# Nanobody variants against a DUF6471 domain-containing protein

The starting design was a 115-residue nanobody, set against a mostly helical site on a DUF6471 domain-containing protein from Pseudomonadota. Structures and effects on binding were all computed, never measured.

Target sequence: MAAKGKDWKAKVKGTLKAELKRQGLSYADLAERLSAIGVKDNELNIKNKINRGTFTAIFLFQCLEAIGCRTIHLENL

Starting nanobody: QVQLVESGGGLVQAGGSLRLSCAASGFTVSDVASAWYRQAPGKEREWVAAIYFIFNTTKYADSVKGRFTISRDNAKNTVYLQMNSLKPEDTAVYYCYVVTRREYWGQGTQVTVSA

The predicted pose of the binder on its target:
Amino acid sequence: MAAKGKDWKAKVKGTLKAELKRQGLSYADLAERLSAIGVKDNELNIKNKINRGTFTAIFLFQCLEAIGCRTIHLENL
Amino acid sequence: QVQLVESGGGLVQAGGSLRLSCAASGFTVSDVASAWYRQAPGKEREWVAAIYFIFNTTKYADSVKGRFTISRDNAKNTVYLQMNSLKPEDTAVYYCYVVTRREYWGQGTQVTVSA
């Protein structure tokens, strides 16, 4: 199984998943954090969006906002 | 250590205004999203407004849109909620909320709007 440099979906979802794992946050936790900033979504929808890797840039920034992530390190993708 | 101290609540007649303050210590308010919640007696806690650190934008619950304004003063490390055109249904304890590495809540400030 290869998530090669040309697999944009795998890289994008991997970036968000890695940050959630680094912070020890479940998808339920993320749903709660998003709710706190006024973004209504449920755990199942969040999981599906992330696993598909086709979520919008808007959703990505909302997630980063909700978990207080100020940096993404592109050199490690 | 993170602390949040709310102030500015009180009794006001319908149509009046109040400004709530949430003075923060132990972190920089411009680095995180901040929100206000409220809880009326016998009701579930309700999200009211948020101010984002990405793009410095704001969002409001439909019930307060156009009447309330969330803002922050980075020099004072304080988040505000300006509440205008207050209604009796706005009566609640208002809580400041932030997330850094973990969730933090203020103690709450009572707002009472008489008819």
């Amino acid at each position: 199984m290869a998530a090669k440099g040309k697999d944009w979906k795998a890289k994008v979802k991997g970036t968000l998943k890695a940050e959630l794992k680094r912070q020890g946050l479940s998808y339920a936790d993320l749903a709660e954090r998003l709710s706190a900033i006024g973004v209504k979504d449920n755990e199942l929808n969040i999981k599906n969006k992330i696993n598909r890797g086709t979520f919008t840039a808007i959703f990505l920034f909302q997630c980063l906002e909700a978990i207080g992530c100020r940096t993404i390190h592109l050199e490690n993708l | 250590q993170v602390q949040l101290v709310e102030s500015g609540g009180g009794l006001v007649q319908a149509g009046g205004s109040l400004r709530l303050s949430c003075a923060a210590s132990g972190f920089t308010v411009s680095d995180v999203a901040s929100a206000w919640y409220r809880q009326a007696p016998g009701k579930e806690r309700e999200w009211v407004a948020a101010i984002y650190f990405i793009f410095n934008t704001t969002k409001y619950a439909d019930s307060v849109k156009g009447r309330f304004t969330i803002s922050r003063d980075n020099a004072k490390n304080t988040v505000y909620l300006q509440m205008n055109s207050l209604k009796p249904e706005d009566t609640a304890v208002y809580y400041c909320y932030v997330v850094t590495r973990r969730e933090y809540w203020g103690q709450g400030t009572q707002v009472t709007v008489s008819a």

Numbering is sequential along each chain, with no antibody scheme applied. The nanobody's framework residues Tyr37 and Trp47 met the helix end around target Ala36 and Ile37. CDR2 lay across target Ile37, Phe61 and Glu65, CDR1 reached target Glu65 and Arg70, and CDR3 sat beside target Glu32 and Arg33. Every mutation below is in the nanobody, and the parent is the best design up to that point.

## 1. Tyr52 to Leu and Thr100 to Gln

Tyr52 in CDR2 lay against target Ile37 and Glu65, hydrogen-bonding to the Ile37 backbone, while Thr100 in CDR3 grazed target Ile67. The variant's predicted binding was judged better, and it became the parent. Leu52 kept both neighbours without the hydrogen bond, and Gln100 found no steady partner. A compact hydrophobe may suit this spot, but neither mutation can be credited alone.

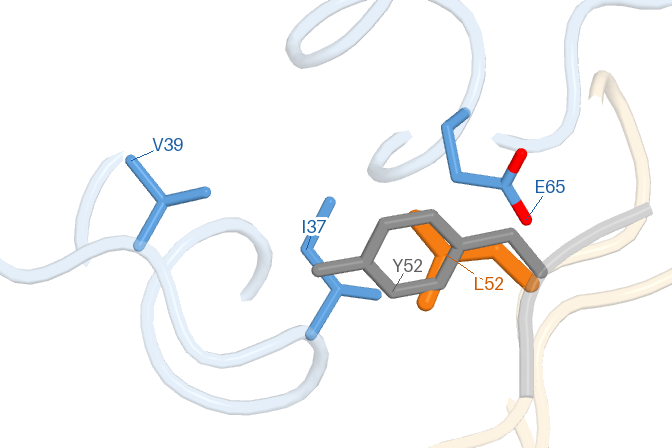
Tyr52 to Leu beside target Ile37, Val39 and Glu65, with the old side chain gray, the new one orange and target residues blue. Only one of the repeated predictions is pictured each time, with dashes for its possible hydrogen bonds; the text goes by what most predictions agree on, which may be fewer bonds.

## 2. Leu52 to Pro and Phe55 to Asn

Leu52 touched target Ile37 and Glu65, and Phe55, also in CDR2, rested on target Phe61. By the model's reckoning, this variant was a weaker binder than the parent. It could not be placed reliably, so contacts offered no explanation. Proline may have distorted the loop, or asparagine may have been too polar beside Phe61.

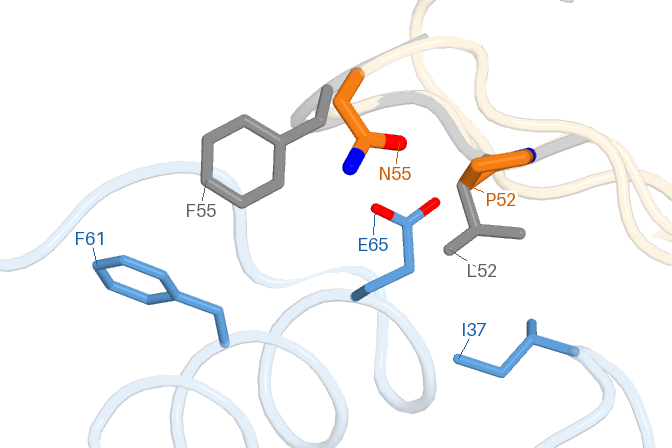
Leu52 to Pro and Phe55 to Asn, with target Ile37, Phe61 and Glu65.

## 3. Ala33 to Ser

Ala33 in CDR1 sat against target Glu65. Serine here was predicted to improve binding and was carried forward. It hydrogen-bonded to Glu65, and nanobody Ile54 gained contact with target Gly68, Cys69 and Arg70. The hydroxyl probably gave the glutamate a partner while adding little bulk.

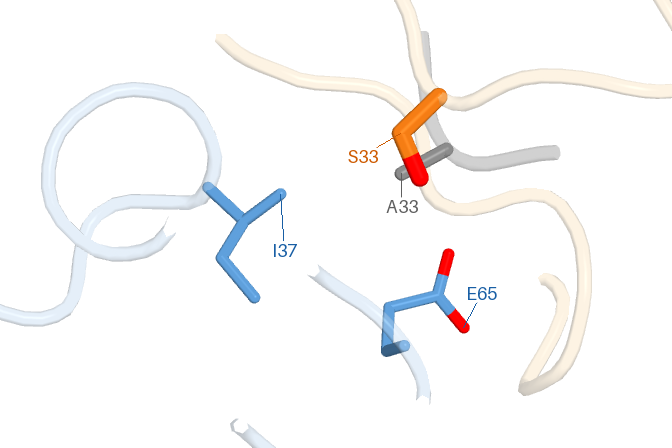
Ala33 to Ser, with target Ile37 and Glu65.

## 4. Ile54 to Met

Ile54 in CDR2 made a backbone hydrogen bond to target Glu65 and nestled against that residue and the Gly68 to Arg70 loop. The substitution reduced predicted affinity. Met54 kept the bond but traded the loop for target Leu64, and nanobody Phe55 lost target Phe61. Isoleucine's shape apparently fitted the loop better.

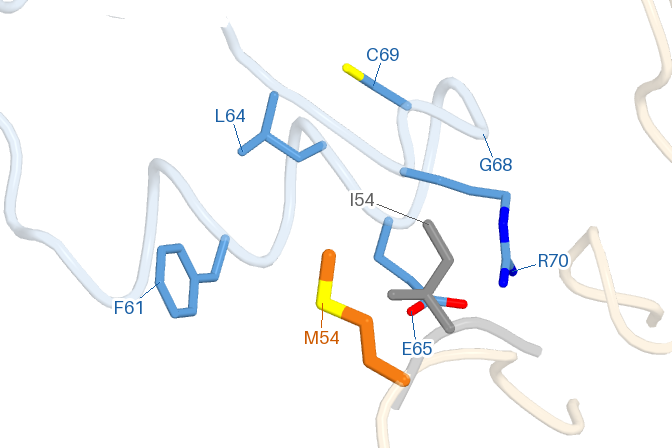
Ile54 to Met, with target Phe61, Leu64, Glu65 and Gly68 to Arg70.

## 5. Leu52 to Arg

Leu52 lay between target Ile37 and Glu65. Against the parent, the arginine variant's predicted binding was far worse. Arg52 formed a salt bridge with Glu65, but nanobody Trp47 lost target Ile37, and Phe53 and Ile54 lost target Gly68. The long, charged side chain seemed to disturb more packing than its bridge repaid.

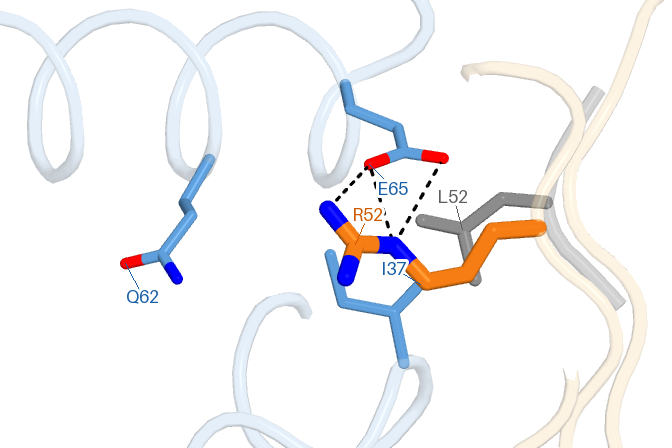
Leu52 to Arg, with target Ile37, Gln62 and Glu65.

## 6. Ala50 to His

Ala50, at the base of CDR2, touched target Ile37. The model made the histidine variant a far weaker binder than the parent. No dependable pose emerged, but a plausible inference is that the ring was too large and polar to sit against Ile37.

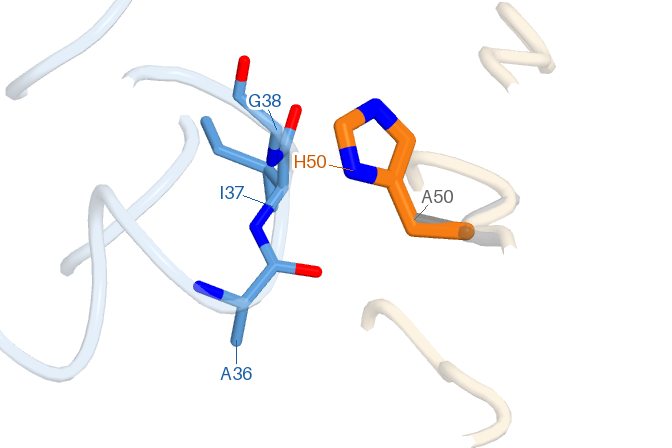
Ala50 to His, laid onto the parent's pose, with target Ala36, Ile37 and Gly38.

## 7. Ala50 to Ser and Arg101 to Thr

Ala50 met target Ile37, while Arg101 in CDR3 only brushed target Arg33. Together the mutations were predicted to impair binding severely, and the pose was again uncertain. Position 50 may dislike even a small polar group, although Thr101 could share the blame.

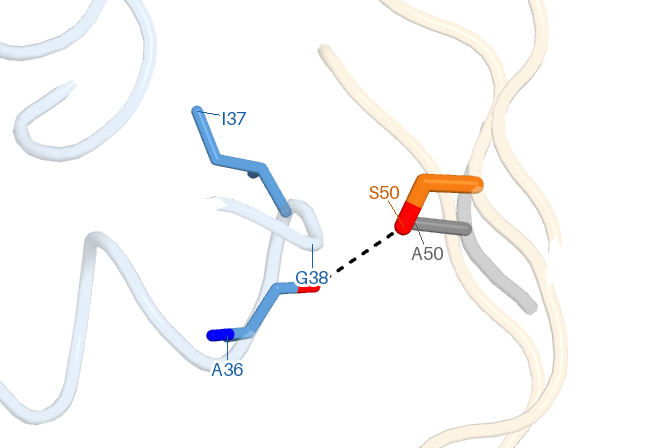
Ala50 to Ser, with target Ala36, Ile37 and Gly38.

## 8. Ile54 to Val and Tyr97 to His

Ile54 covered target Glu65 and the Gly68 to Arg70 loop, and Tyr97 in CDR3 leaned on target Ala36. The pair lowered predicted affinity. Val54 lost target Cys69, His97 hardly reached Ala36, and nanobody Asp31 lost its salt bridge to target Arg70. Either smaller side chain could have loosened the fit.

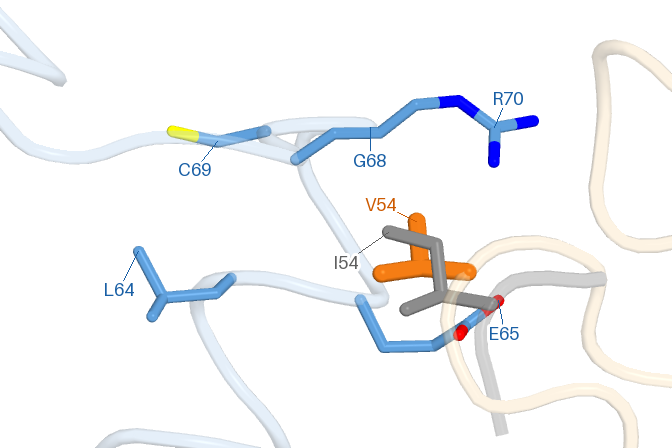
Ile54 to Val, with target Leu64, Glu65 and Gly68 to Arg70.

## 9. Tyr97 to Arg

Tyr97 rested on target Ala36. With arginine there, computed binding was judged better, and this variant became the parent. Arg97 formed a salt bridge with target Glu32. Nanobody Val99 gained target Ala36 and Ile37, and Gln100 hydrogen-bonded to the backbone of target Glu65. Engaging Glu32 probably helped CDR3 settle against the target.

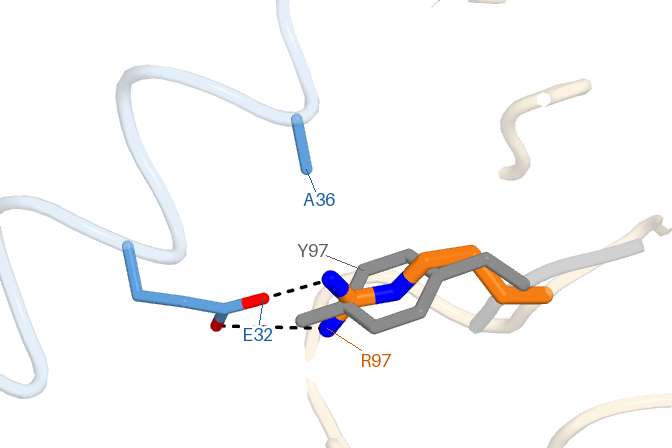
Tyr97 to Arg, with target Glu32 and Ala36.

## 10. Asp31 to Glu

Asp31 in CDR1 formed a salt bridge with target Arg70. By the model's reckoning, the glutamate variant bound about as well as the parent, which was retained. Glu31 made no lasting contact, suggesting that the bridge contributed little.

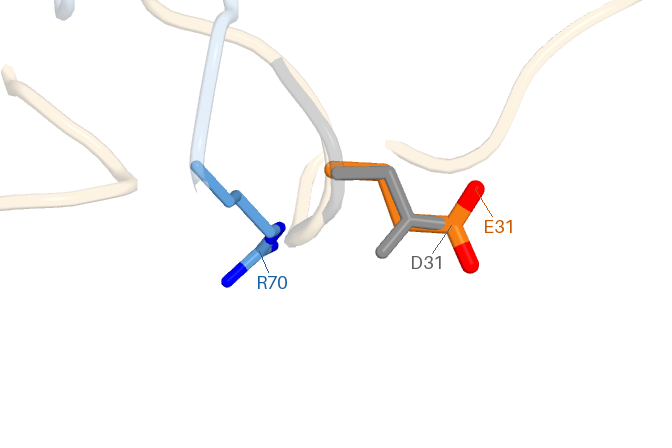
Asp31 to Glu, with target Arg70.

## 11. Lys59 to Glu and Arg97 to Tyr

Lys59 in CDR2 skimmed target Ile37 and Gly38, and Arg97 paired with target Glu32. The mutations made no real difference to predicted binding and were not kept. Glu59 stayed peripheral, while Tyr97 touched target Ala36 and hydrogen-bonded to Glu32. That bond, or a new salt bridge from nanobody Arg102 to target Asp29, may have compensated for the lost arginine.

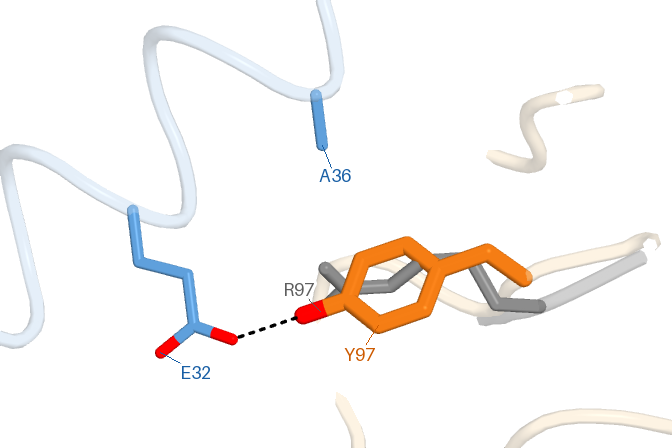
Arg97 to Tyr, with target Glu32 and Ala36.

## 12. Arg101 to Lys

Arg101 had no steady partner on the target. The substitution was essentially neutral for predicted affinity, so the parent stood. Lys101 also made no consistent contact, and swapping one free positive side chain for another presumably changed little.

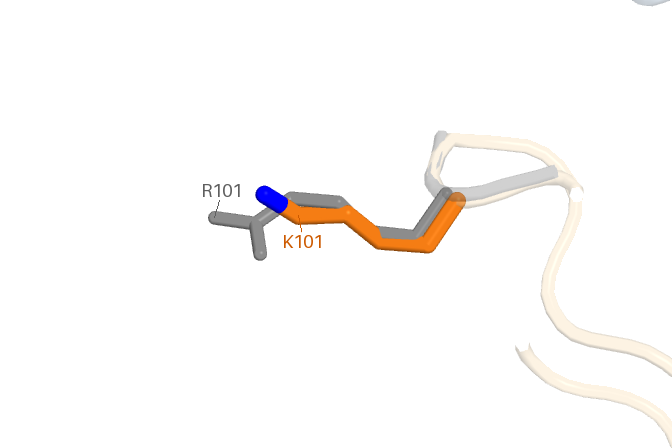
Arg101 to Lys, with no target residue near enough to draw.

## 13. Ile54 to Thr

Ile54 spanned target Glu65 and the Gly68 to Arg70 loop. The threonine variant's predicted binding was worse than the parent's. Thr54 hydrogen-bonded to Glu65 but left the loop, and nanobody Phe55 lost target Phe61 and Glu65. Like methionine and valine, threonine covered less of the loop, suggesting that isoleucine's size and branching both mattered.

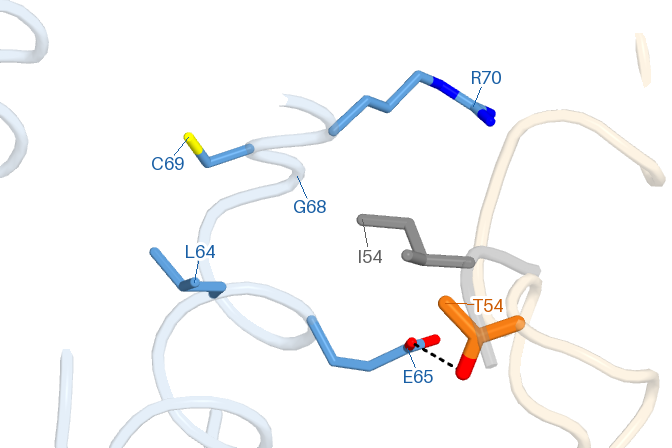
Ile54 to Thr, with target Leu64, Glu65 and Gly68 to Arg70.

## 14. Arg97 to Tyr and Arg102 to Pro

Arg97 formed its salt bridge with target Glu32, which Arg102 in CDR3 also touched. The model rated this variant about as good a binder as the parent, and it was not adopted. Pro102 made only glancing contact, while Tyr97 again met target Ala36 and hydrogen-bonded to Glu32. A neutral partner for Glu32 seemed sufficient in this setting.

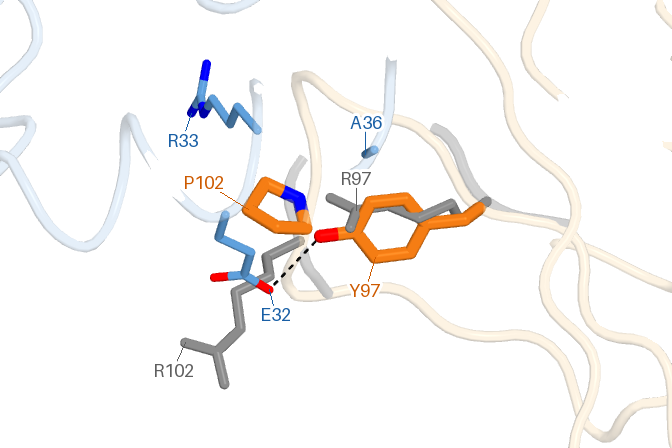
Arg97 to Tyr and Arg102 to Pro, with target Glu32, Arg33 and Ala36.

## 15. Asn56 to Gly and Arg97 to Tyr

Asn56 in CDR2 had no steady target contact, and Arg97 was paired with target Glu32. The combination was predicted to impair binding severely. Gly56 had no steady partner either, and Tyr97 touched target Ala36 without bonding to Glu32. Nanobody Trp47 lost target Ile37, and Ile54 lost target Gly68 and Cys69. Since Tyr97 had been tolerated in other pairs, glycine may have loosened CDR2, but it was not tested alone.

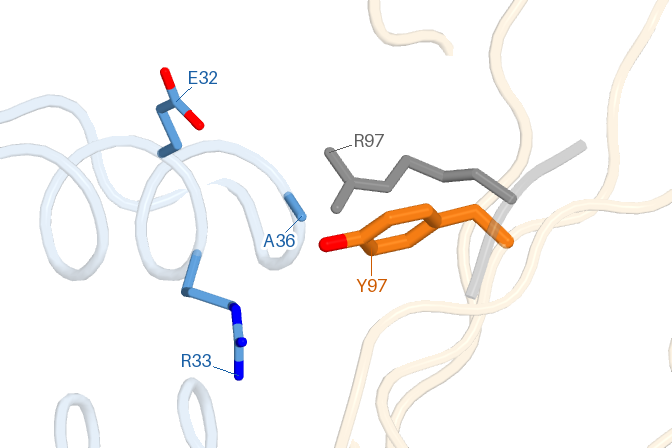
Arg97 to Tyr, with target Glu32, Arg33 and Ala36.

## 16. Phe55 to Met

Phe55 lay against target Phe61 and Glu65, with a backbone hydrogen bond to Glu65. The substitution left predicted affinity about the same, and the parent remained. Met55 kept only the hydrogen bond, so the ring's packing appeared dispensable.

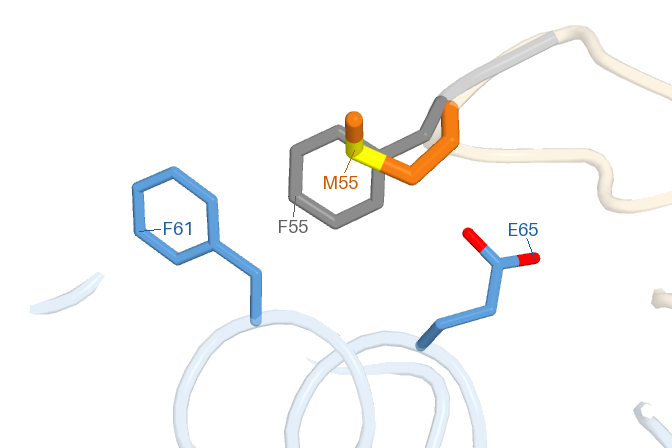
Phe55 to Met, with target Phe61 and Glu65.

## The final design and what the target wants

The best design was variant 9, carrying Ala33 to Ser, Tyr52 to Leu, Tyr97 to Arg and Thr100 to Gln. Its predicted binding was far better than the starting design's, with moderate confidence in the modelled interface.

Final nanobody: QVQLVESGGGLVQAGGSLRLSCAASGFTVSDVSSAWYRQAPGKEREWVAAILFIFNTTKYADSVKGRFTISRDNAKNTVYLQMNSLKPEDTAVYYCRVVQRREYWGQGTQVTVSA

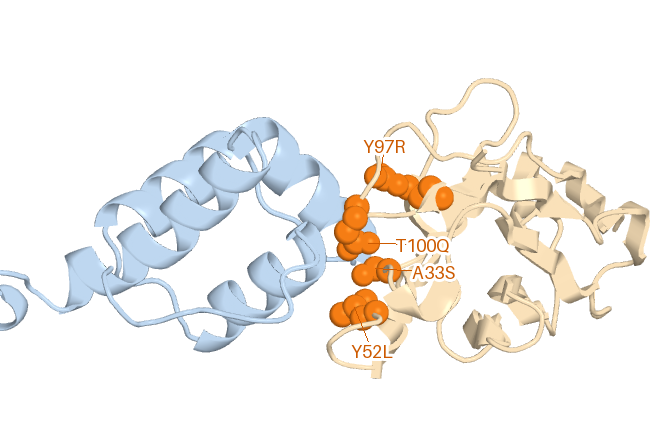
The final complex, with the target pale blue, the nanobody pale orange and side chains that differ from the start as orange spheres.

The predictions favored close, largely nonpolar cover for target Ala36 and Ile37, supplied by nanobody Ala50 and Leu52 alongside Val99 and the unvaried Tyr37 and Trp47. At target Glu65, they favored a small hydroxyl at nanobody position 33, beside backbone hydrogen bonds from residues 53 to 55. The target's Gly68 to Arg70 loop was best served by isoleucine at nanobody position 54. Target Glu32 suited arginine at nanobody position 97, although tyrosine matched it in paired variants where it hydrogen-bonded to that glutamate.

Conservative changes at nanobody positions 31, 55 and 101 were tolerated. The predictions argued against bulk or polarity at position 50, arginine at 52 and the replacements tried at 54. They also argued against proline at 52 and glycine at 56, though less firmly, because each came with another mutation.